A binder at this site on the CobW C-terminal domain-containing protein from Synechococcus faces a mixed surface. Leucines on helices and a loop offer hydrophobic area to bury, but they lie among aspartates and glutamines, which are costly to take out of water unless they find polar partners.

The target sequence is: MVKLDGVWDRQTLEALLRQQFTAMGLLRAKGYAAIAGKSLPLMIQAVGPRLETWYQARSDYRGGLTLVLIGLAVDPAPLRTALRDLRLPPS

The starting nanobody is: QVQLVESGGGLVQPGGSLRLSCAASRSISSMLALGWYRQAPGKERESVASHYISGRTVYADSVKGRFTISRDNAKNTVYLQMNSLKPEDTAVYYCTTFDASEIAPSWGQGTQVTVSS

Structure prediction before any mutation:
């Protein structure tokens, strides 16, 4: 699982996830992320190479990013580092 | 790996202007993020300006209205226009890029900007 505070740019986040989910050989991914300028979290779901995202309210949302990665022998650390580096800087 | 070379730094009086350039060794058009950081002596490196693949820009509060990040994809070059310079802008300025296939940003060697009377 990857859990980070902060906010992301939607297009930057989606482009990173598409590239990295393919490179990691994931079976599935599920989670959400805080997007700059949006009050609702961006929901994230991936099945194989397909990535779907949409905005949706959820009662347990506290900001930040949460991703559960599902696959054989998946190492989340490189993706966590990349996501940390791509957070929007605080103002 | 992307190689980045900054230029355009120098000595300038308060109120002056400088334009920093950052030449990239390959295409920047698909980079997820482009940015400028600075580090003054005895201080931590701080983000100055960022330009994301979406076109979104983010500036540090201390430079808003004075600095402008831009890019020229045909020349593989990132710019920082710095106007109304102040002594507190004195620092080494670093260009950075982030490619989707990388796990960390690429950094230039930096260019010195000194604002002093």
């Amino acid at each position: 699982m990857v859990k980070l505070d902060g906010v992301w740019d939607r297009q930057t986040l989606e482009a990173l996830l598409r590239q990295q989910f393919t490179a990691m050989g994931l079976l599935r991914a599920k989670g959400y992320a805080a997007i700059a300028g949006k009050s609702l979290p961006l929901m994230i779901q991936a099945v194989g190479p397909r990535l779907e995202t949409w905005y949706q309210a959820r009662s347990d949302y506290r900001g930040g990013l949460t991703l559960v990665l599902i696959g054989l022998a998946v190492d989340p650390a490189p993706l966590r580092t990349a996501l940390r580096d791509l957070r929007l800087p605080p103002s | 790996q992307v190689q980045l070379v900054e230029s355009g730094g120098g000595l300038v009086q308060p109120g002056g202007s400088l334009r920093l350039s950052c030449a990239a060794s390959r295409s920047i058009s698909s980079m997820l993020a482009l940015g400028w950081y600075r580090q003054a002596p005895g201080k931590e490196r701080e983000s100055v300006a960022s330009h994301y693949i979406s076109g979104r820009t983010v500036y540090a509060d201390s430079v808003k209205g004075r600095f402008t990040i831009s890019r020229d994809n045909a020349k593989n070059t990132v710019y920082l226009q710095m106007n109304s310079l102040k002594p507190e802008d004195t620092a080494v300025y670093y260009c950075t890029t982030f490619d989707a296939s990388e796990i960390a940003p690429s950094w230039g060697q930096g260019t010195q900007v000194t604002v002093s009377s």

All structures and outcomes here are computed predictions, with no binding measurements behind them. Numbering runs sequentially along each chain rather than following an antibody scheme. Each candidate is made from, and compared with, the best design so far, called the parent sequence.

With Ile103→Ala in CDR3, predicted affinity is higher. The isoleucine rests against target Pro78, whereas the alanine meets target Gln20, and binder Ser101 gains contact with target Gln19. A smaller side chain may let the loop settle toward these helical glutamines. Ala103 enters the parent sequence.

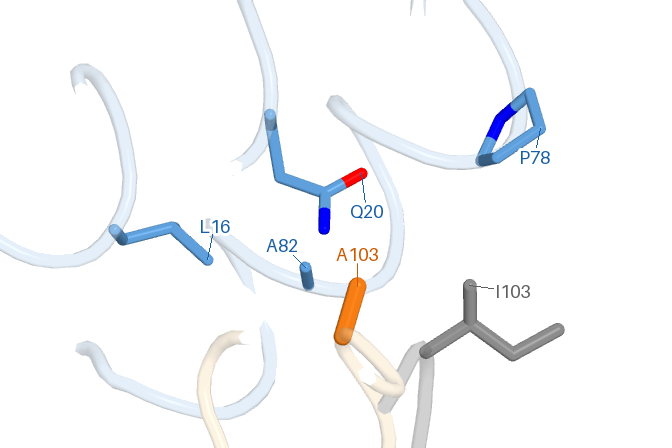
Ile103→Ala is shown near target Gln20 and Pro78, with the old side chain gray, the new one orange and target residues blue. Dashes in these pictures mark polar contacts in a single prediction; only those that persist from model to model count as bonds in the text.

Phe98→Gly/Ala103→Pro, both in CDR3, is predicted to bind much worse, and no reliable complex emerges. In the parent sequence, Phe98 covers target Ala82, Asp85 and Leu86, while Ala103 touches target Gln20. Glycine removes the ring and proline restricts the backbone, so either could be responsible.

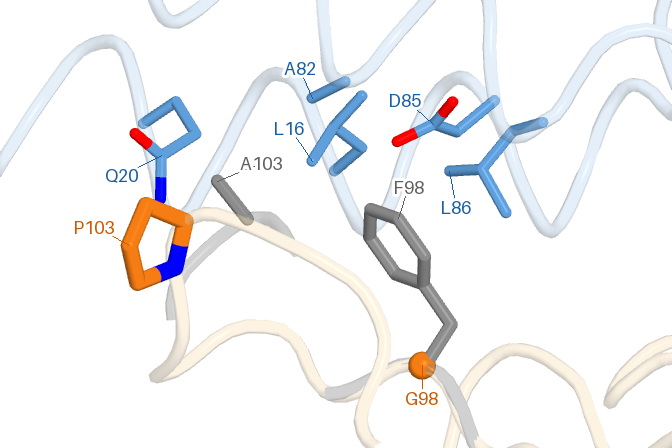
Phe98→Gly/Ala103→Pro is overlaid on the parent pose near target Gln20, Ala82, Asp85 and Leu86.

In CDR2, Ile53→Pro/Arg56→Leu is computed to be strongly unfavorable. Before the change, Ile53 lies against target Gln11 and Thr12, and Arg56 forms a salt bridge with target Asp9 while touching target Leu88. The candidate cannot be placed with confidence, leaving the two effects unresolved.

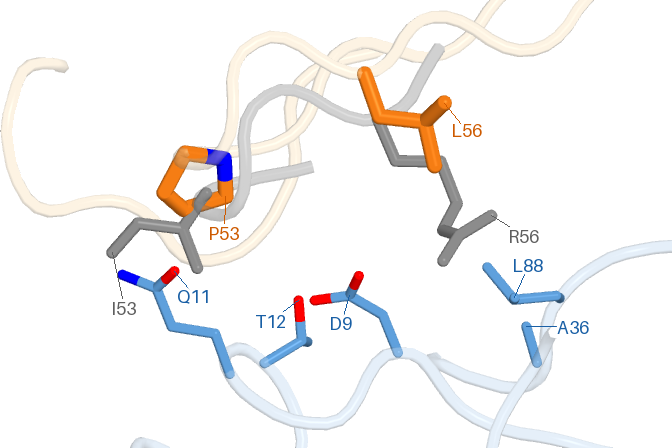
Ile53→Pro/Arg56→Leu is overlaid on the parent pose near target Asp9, Gln11, Thr12 and Leu88.

Ala100→Leu is predicted to impair binding severely. This CDR3 alanine contacts target Gln19 and makes a backbone hydrogen bond to target Gln20. Leucine may be too bulky for that arrangement in this parent sequence, although there is no dependable pose to confirm it.

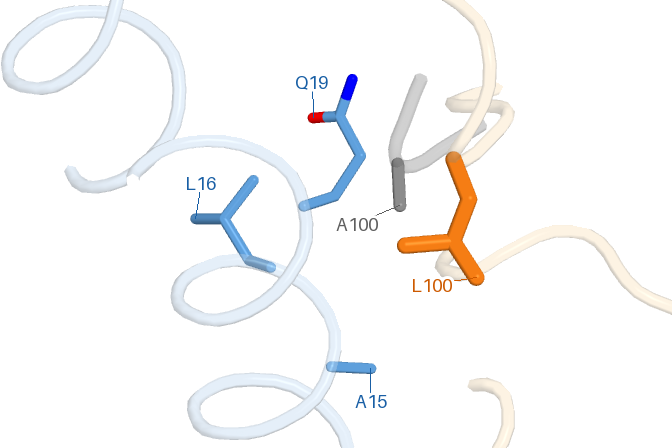
Ala100→Leu is shown with target Ala15, Leu16 and Gln19.

Arg56→Leu/Pro105→Ser is far superior by the score. Leu56 gives up the salt bridge to target Asp9 but stays against target Leu88, a natural hydrophobic partner. In CDR3, Ser105 hydrogen-bonds to target Asp85, which proline only grazes. Binder Ser47, Tyr52 and Val58 gain contacts with target Pro89, Asp9 and Leu88, respectively, while binder Ala100 and Ser101 loosen their hold on the target glutamines.

Neither substitution can take sole credit, and both are carried forward. Since Leu56 is acceptable here, Pro53 becomes the likelier cause of the earlier CDR2 loss.

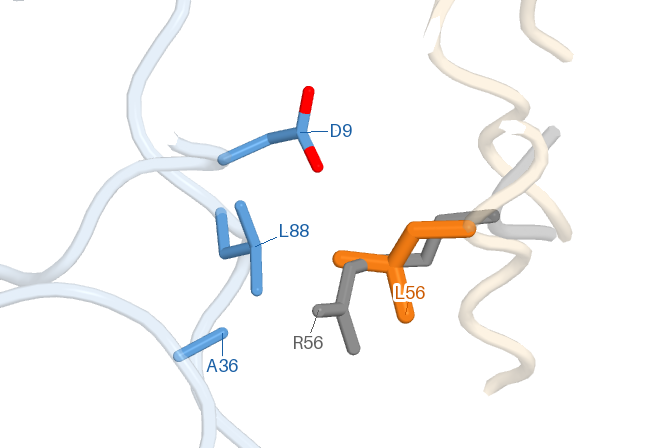
Arg56→Leu is shown with target Asp9, Ala36 and Leu88.

For Ser50→Leu/Leu56→Gln in CDR2, predicted affinity is much lower. Leu50 sits more firmly on target Pro89 than serine does, but Gln56 leaves target Leu88 and only brushes target Asp9 and Ala36. Binder Leu32 also loses target Leu86. Binder Tyr37 and Tyr52 gain hydrogen bonds to the target backbone, which apparently cannot make up for the lost hydrophobic packing.

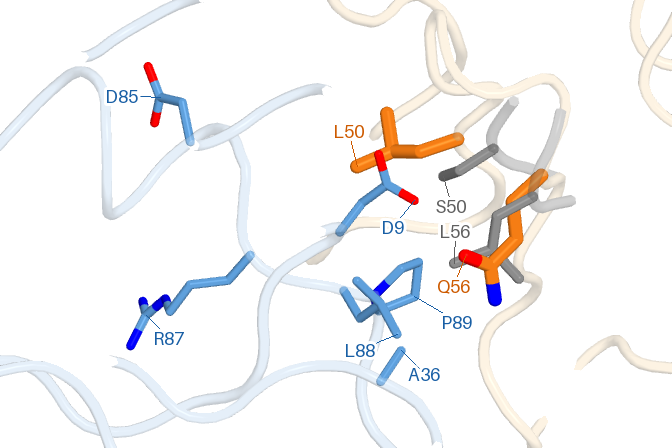
Ser50→Leu/Leu56→Gln is shown with target Asp9, Ala36, Leu88 and Pro89.

Phe98→Asn is predicted to bind far worse, with no trustworthy pose. The ring in the parent sequence spans target Leu16, Ala82, Asp85 and Leu86. This single substitution isolates its importance: a small polar amide probably cannot cover that largely nonpolar helical surface.

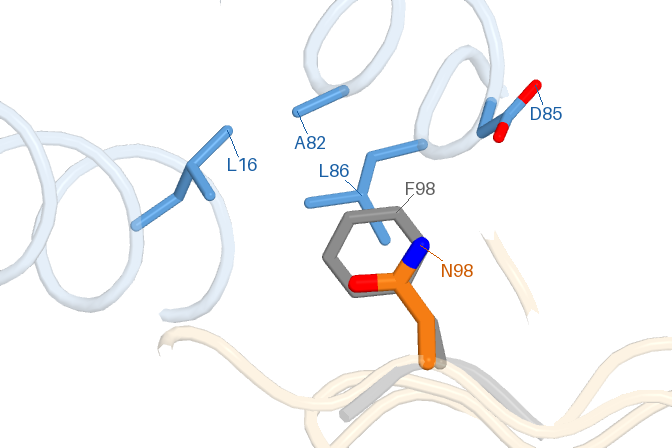
Phe98→Asn is shown with target Leu16, Ala82, Asp85 and Leu86.

Tyr52→Leu/Ala103→Leu is markedly inferior by the score. In CDR2, tyrosine reaches both target Asp9 and Leu88, but leucine keeps only the aspartate. Leu103 adds target Pro78 and Ala82 to its Gln20 contact, and binder Ala100 regains the target glutamines, yet binder Leu32, Ser47 and Ile53 each lose some packing. The CDR3 gains may come at the expense of the remaining interface.

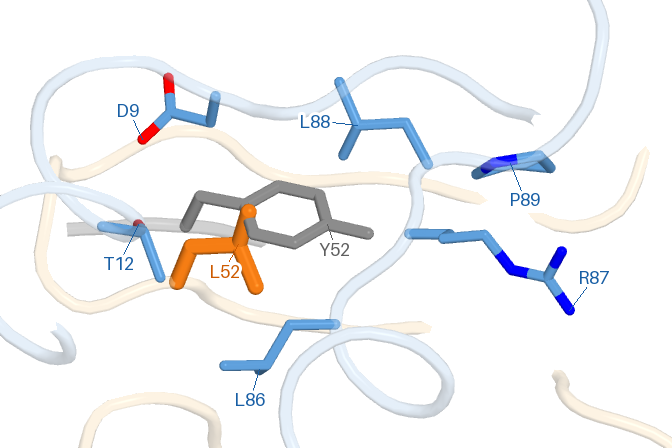
Tyr52→Leu is shown with target Asp9, Thr12 and Leu88.

Ile53→Ser/Ser101→Leu leaves predicted affinity about the same. Ser53 keeps isoleucine's contacts with target Gln11 and Thr12 and adds hydrogen bonds to them, while CDR3 position 101 only skims target Gln19 with either side chain. The new bonds may simply replace bonds to water. The parent sequence is retained.

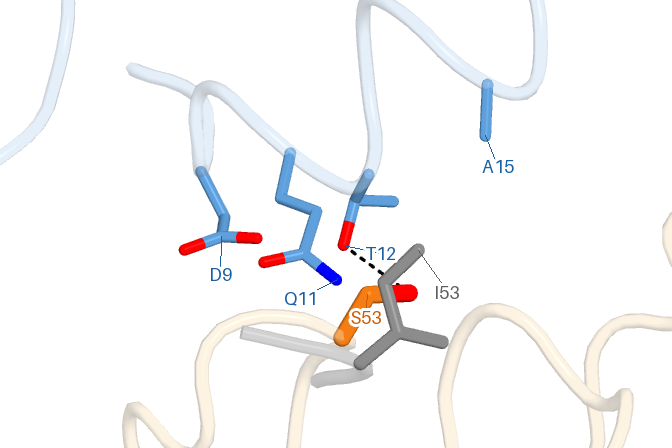
Ile53→Ser is shown with target Asp9, Gln11 and Thr12.

Ser54→Asp in CDR2 is computed to be highly unfavorable. The serine hydrogen-bonds to target Asp9 and lies against target Gln11. Aspartate would bring two negative charges together, a plausible reason why no convincing complex appears.

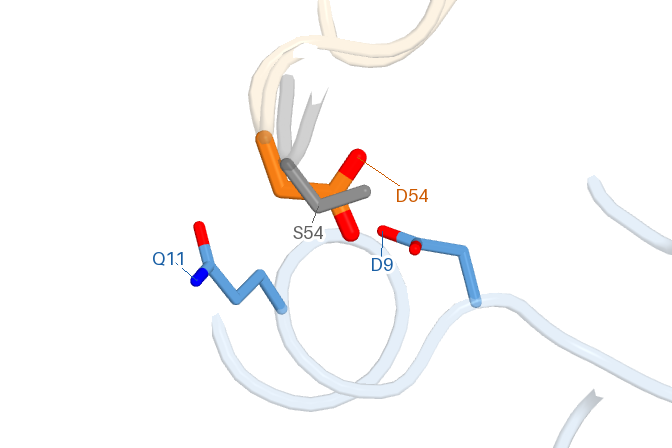
Ser54→Asp is overlaid on the parent pose beside target Asp9 and Gln11.

With Ser54→Arg/Ser101→Ala, the nanobody is predicted to bind much worse, and its placement is uncertain. Arginine might seem a good partner for target Asp9, but it may not fit where the short serine bonds. Ser101 has only a glancing contact with target Gln19 to lose, though its replacement could still contribute.

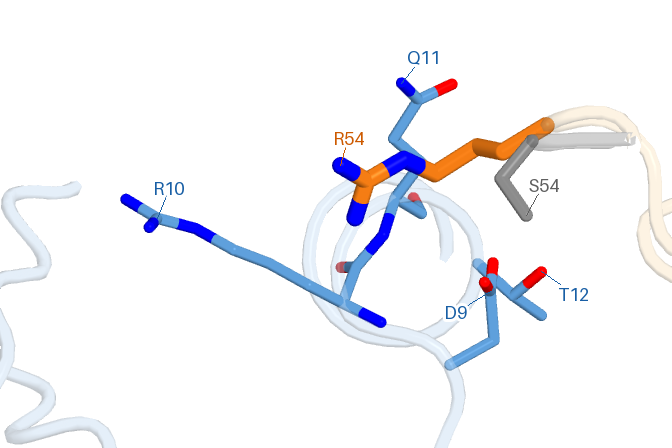
Ser54→Arg is overlaid on the parent pose beside target Asp9, Arg10 and Gln11.

Ser101→Glu is predicted to impair binding greatly. Serine's faint contact with target Gln19 gives way to no stable contact at all. So small a change in contacts does not explain so large a loss.

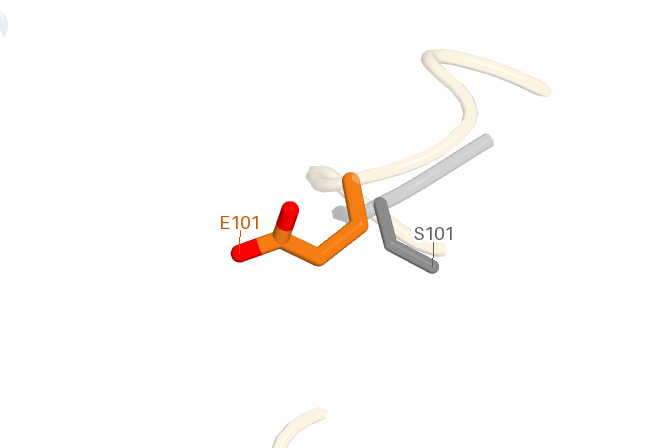
Ser101→Glu is shown with the parent binder overlaid on the new pose and no target residue close enough to draw.

Predicted affinity for Leu32→Ser/Ile53→Leu is far lower. In the parent sequence, CDR1 Leu32 nestles among target Thr12, Leu16 and Leu86, and Ile53 meets target Gln11 and Thr12. The candidate docks differently, with both new residues hydrogen-bonding to target Asp85. Losing a hydrophobic anchor at 32 could cause this shift, but that substitution is not isolated.

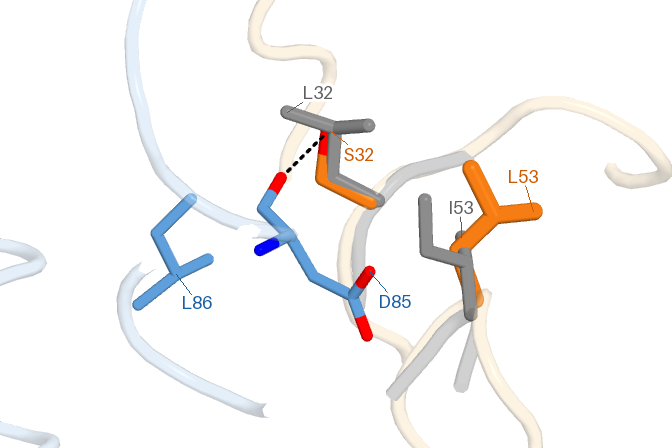
Leu32→Ser/Ile53→Leu is shown near target Asp85 and Leu86, with the parent binder overlaid on the new pose.

By the score, Ser54→Lys/Ser101→Thr is much inferior, and it yields no reliable pose. Lysine removes the hydroxyl that bonds to target Asp9, while threonine adds a branch near target Gln19. Losses with either charge at 54 suggest a need for serine's size and hydrogen bond, although both positive residues arrive alongside changes at 101.

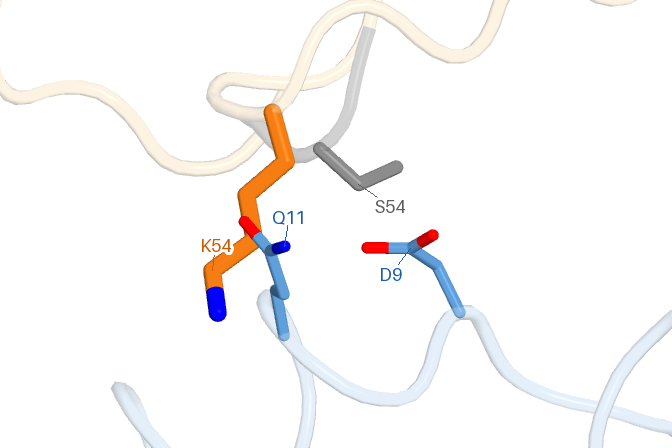
Ser54→Lys is overlaid on the parent pose beside target Asp9 and Gln11.

Tyr52→Gly/Leu56→Pro is computed to be very unfavorable. Both original side chains press on target Leu88, and the tyrosine also meets target Asp9. The new contacts cannot be assigned with confidence, but glycine and proline probably strip away this packing and may distort CDR2.

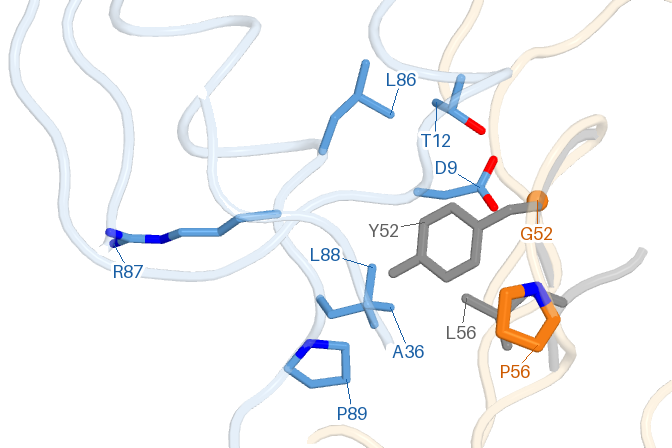
Tyr52→Gly/Leu56→Pro is overlaid on the parent pose near target Asp9 and Leu88.

Tyr52→Ile/Val58→Met is predicted to bind far worse, with no well-defined complex. The substitutions replace the ring on target Asp9 and Leu88 and the compact CDR2 valine on target Leu88 and Pro89. Both replacements are hydrophobic, which suggests that shape matters here too.

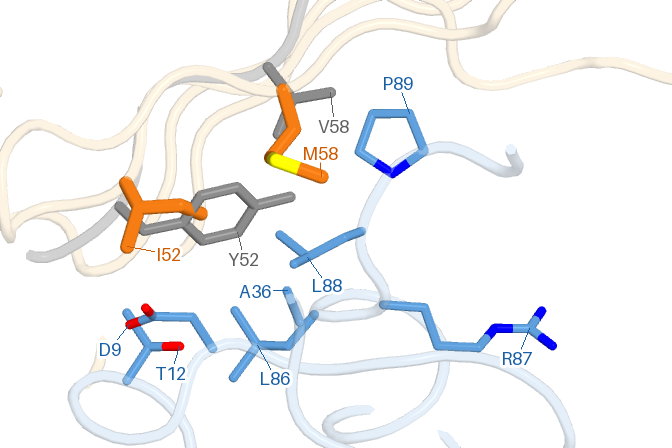
Tyr52→Ile/Val58→Met is shown with target Asp9, Leu88 and Pro89.

Ile53→Ser/Ala100→Leu is predicted to improve binding. Ser53 gives up isoleucine's packing on target Gln11 and Thr12, keeping a light touch on the latter. Leu100 settles against target Gln19, which alanine now hardly reaches, and binder Ser105 adds packing on target Asp85. Both substitutions join the parent sequence.

Recall that Ala100→Leu alone is strongly disfavored in an earlier parent sequence, where position 100 makes a backbone hydrogen bond to target Gln20. The looser contact following Arg56→Leu/Pro105→Ser may leave room for leucine, or Ser53 may help accommodate it.

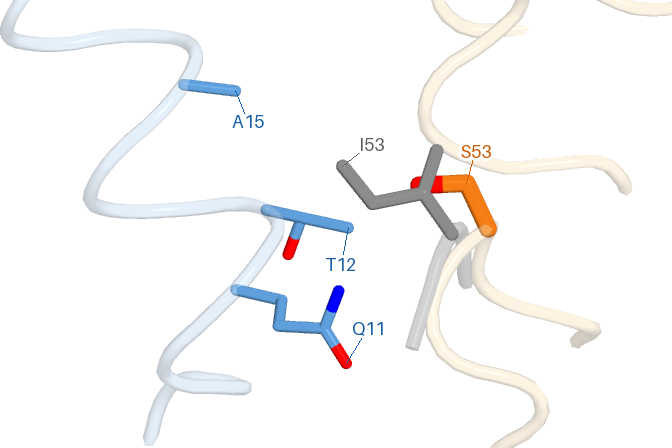
Ile53→Ser is shown with target Gln11, Thr12 and Ala15.

With Leu32→Phe/Phe98→Val, predicted affinity is much lower. The original side chains share target Leu16 and Leu86, and the candidate has no dependable pose. Enlarging one while shrinking the other apparently fails to preserve their fit, though either change could be responsible.

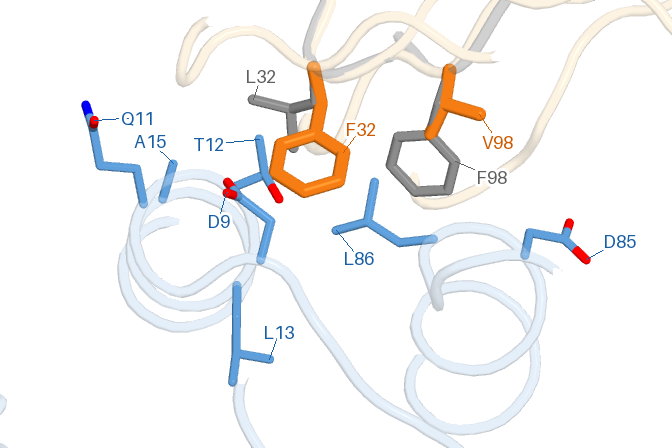
Leu32→Phe/Phe98→Val is overlaid on the parent pose near target Thr12, Asp85 and Leu86.

Leu34→Val/Ala104→Ser is essentially neutral by the score. These CDR1 and CDR3 positions make no persistent target contact before or after, consistent with the lack of effect. Neither substitution is kept.

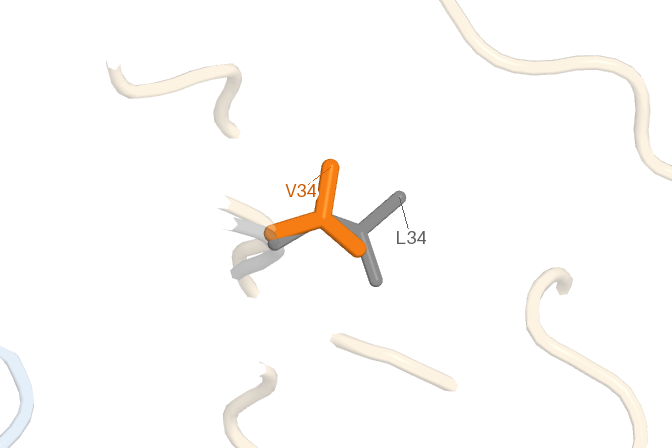
Leu34→Val is shown with no target residue close enough to draw.

The best design carries Ile53→Ser/Arg56→Leu/Ala100→Leu/Ile103→Ala/Pro105→Ser and is predicted to bind far better than the start, with a confidently modelled interface. Its sequence is: QVQLVESGGGLVQPGGSLRLSCAASRSISSMLALGWYRQAPGKERESVASHYSSGLTVYADSVKGRFTISRDNAKNTVYLQMNSLKPEDTAVYYCTTFDLSEAASSWGQGTQVTVSS

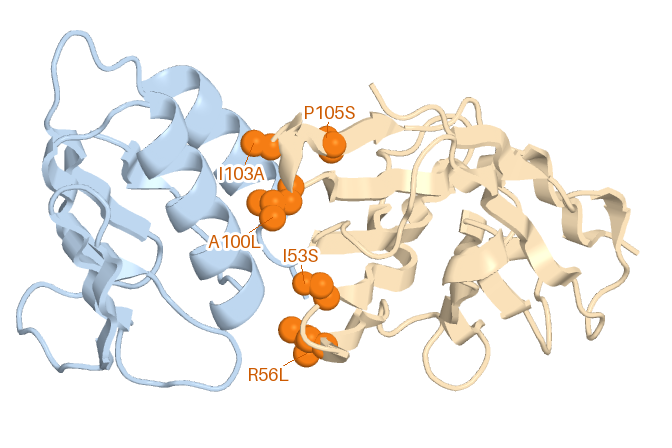
The final complex shows the target in pale blue and the binder in pale orange, with substituted side chains as orange spheres.

The predictions favor a binder with two fitted hydrophobic patches: Leu32 and aromatic Phe98 over target Leu16 and Leu86, and aromatic Tyr52 with aliphatic Leu56 and Val58 around target Leu88. They favor small hydroxyl side chains at the acids, with binder Ser54 bonding to target Asp9 and binder Ser105 to target Asp85. Near target Gln19 and Gln20, they favor a small Ala103 and, depending on the surrounding sequence, Leu100. They argue against shrinking the binder's aromatic anchors, making its hydrophobic patches polar, and placing a charge at 54 or glutamate at 101, and probably also against proline at 53 or 56.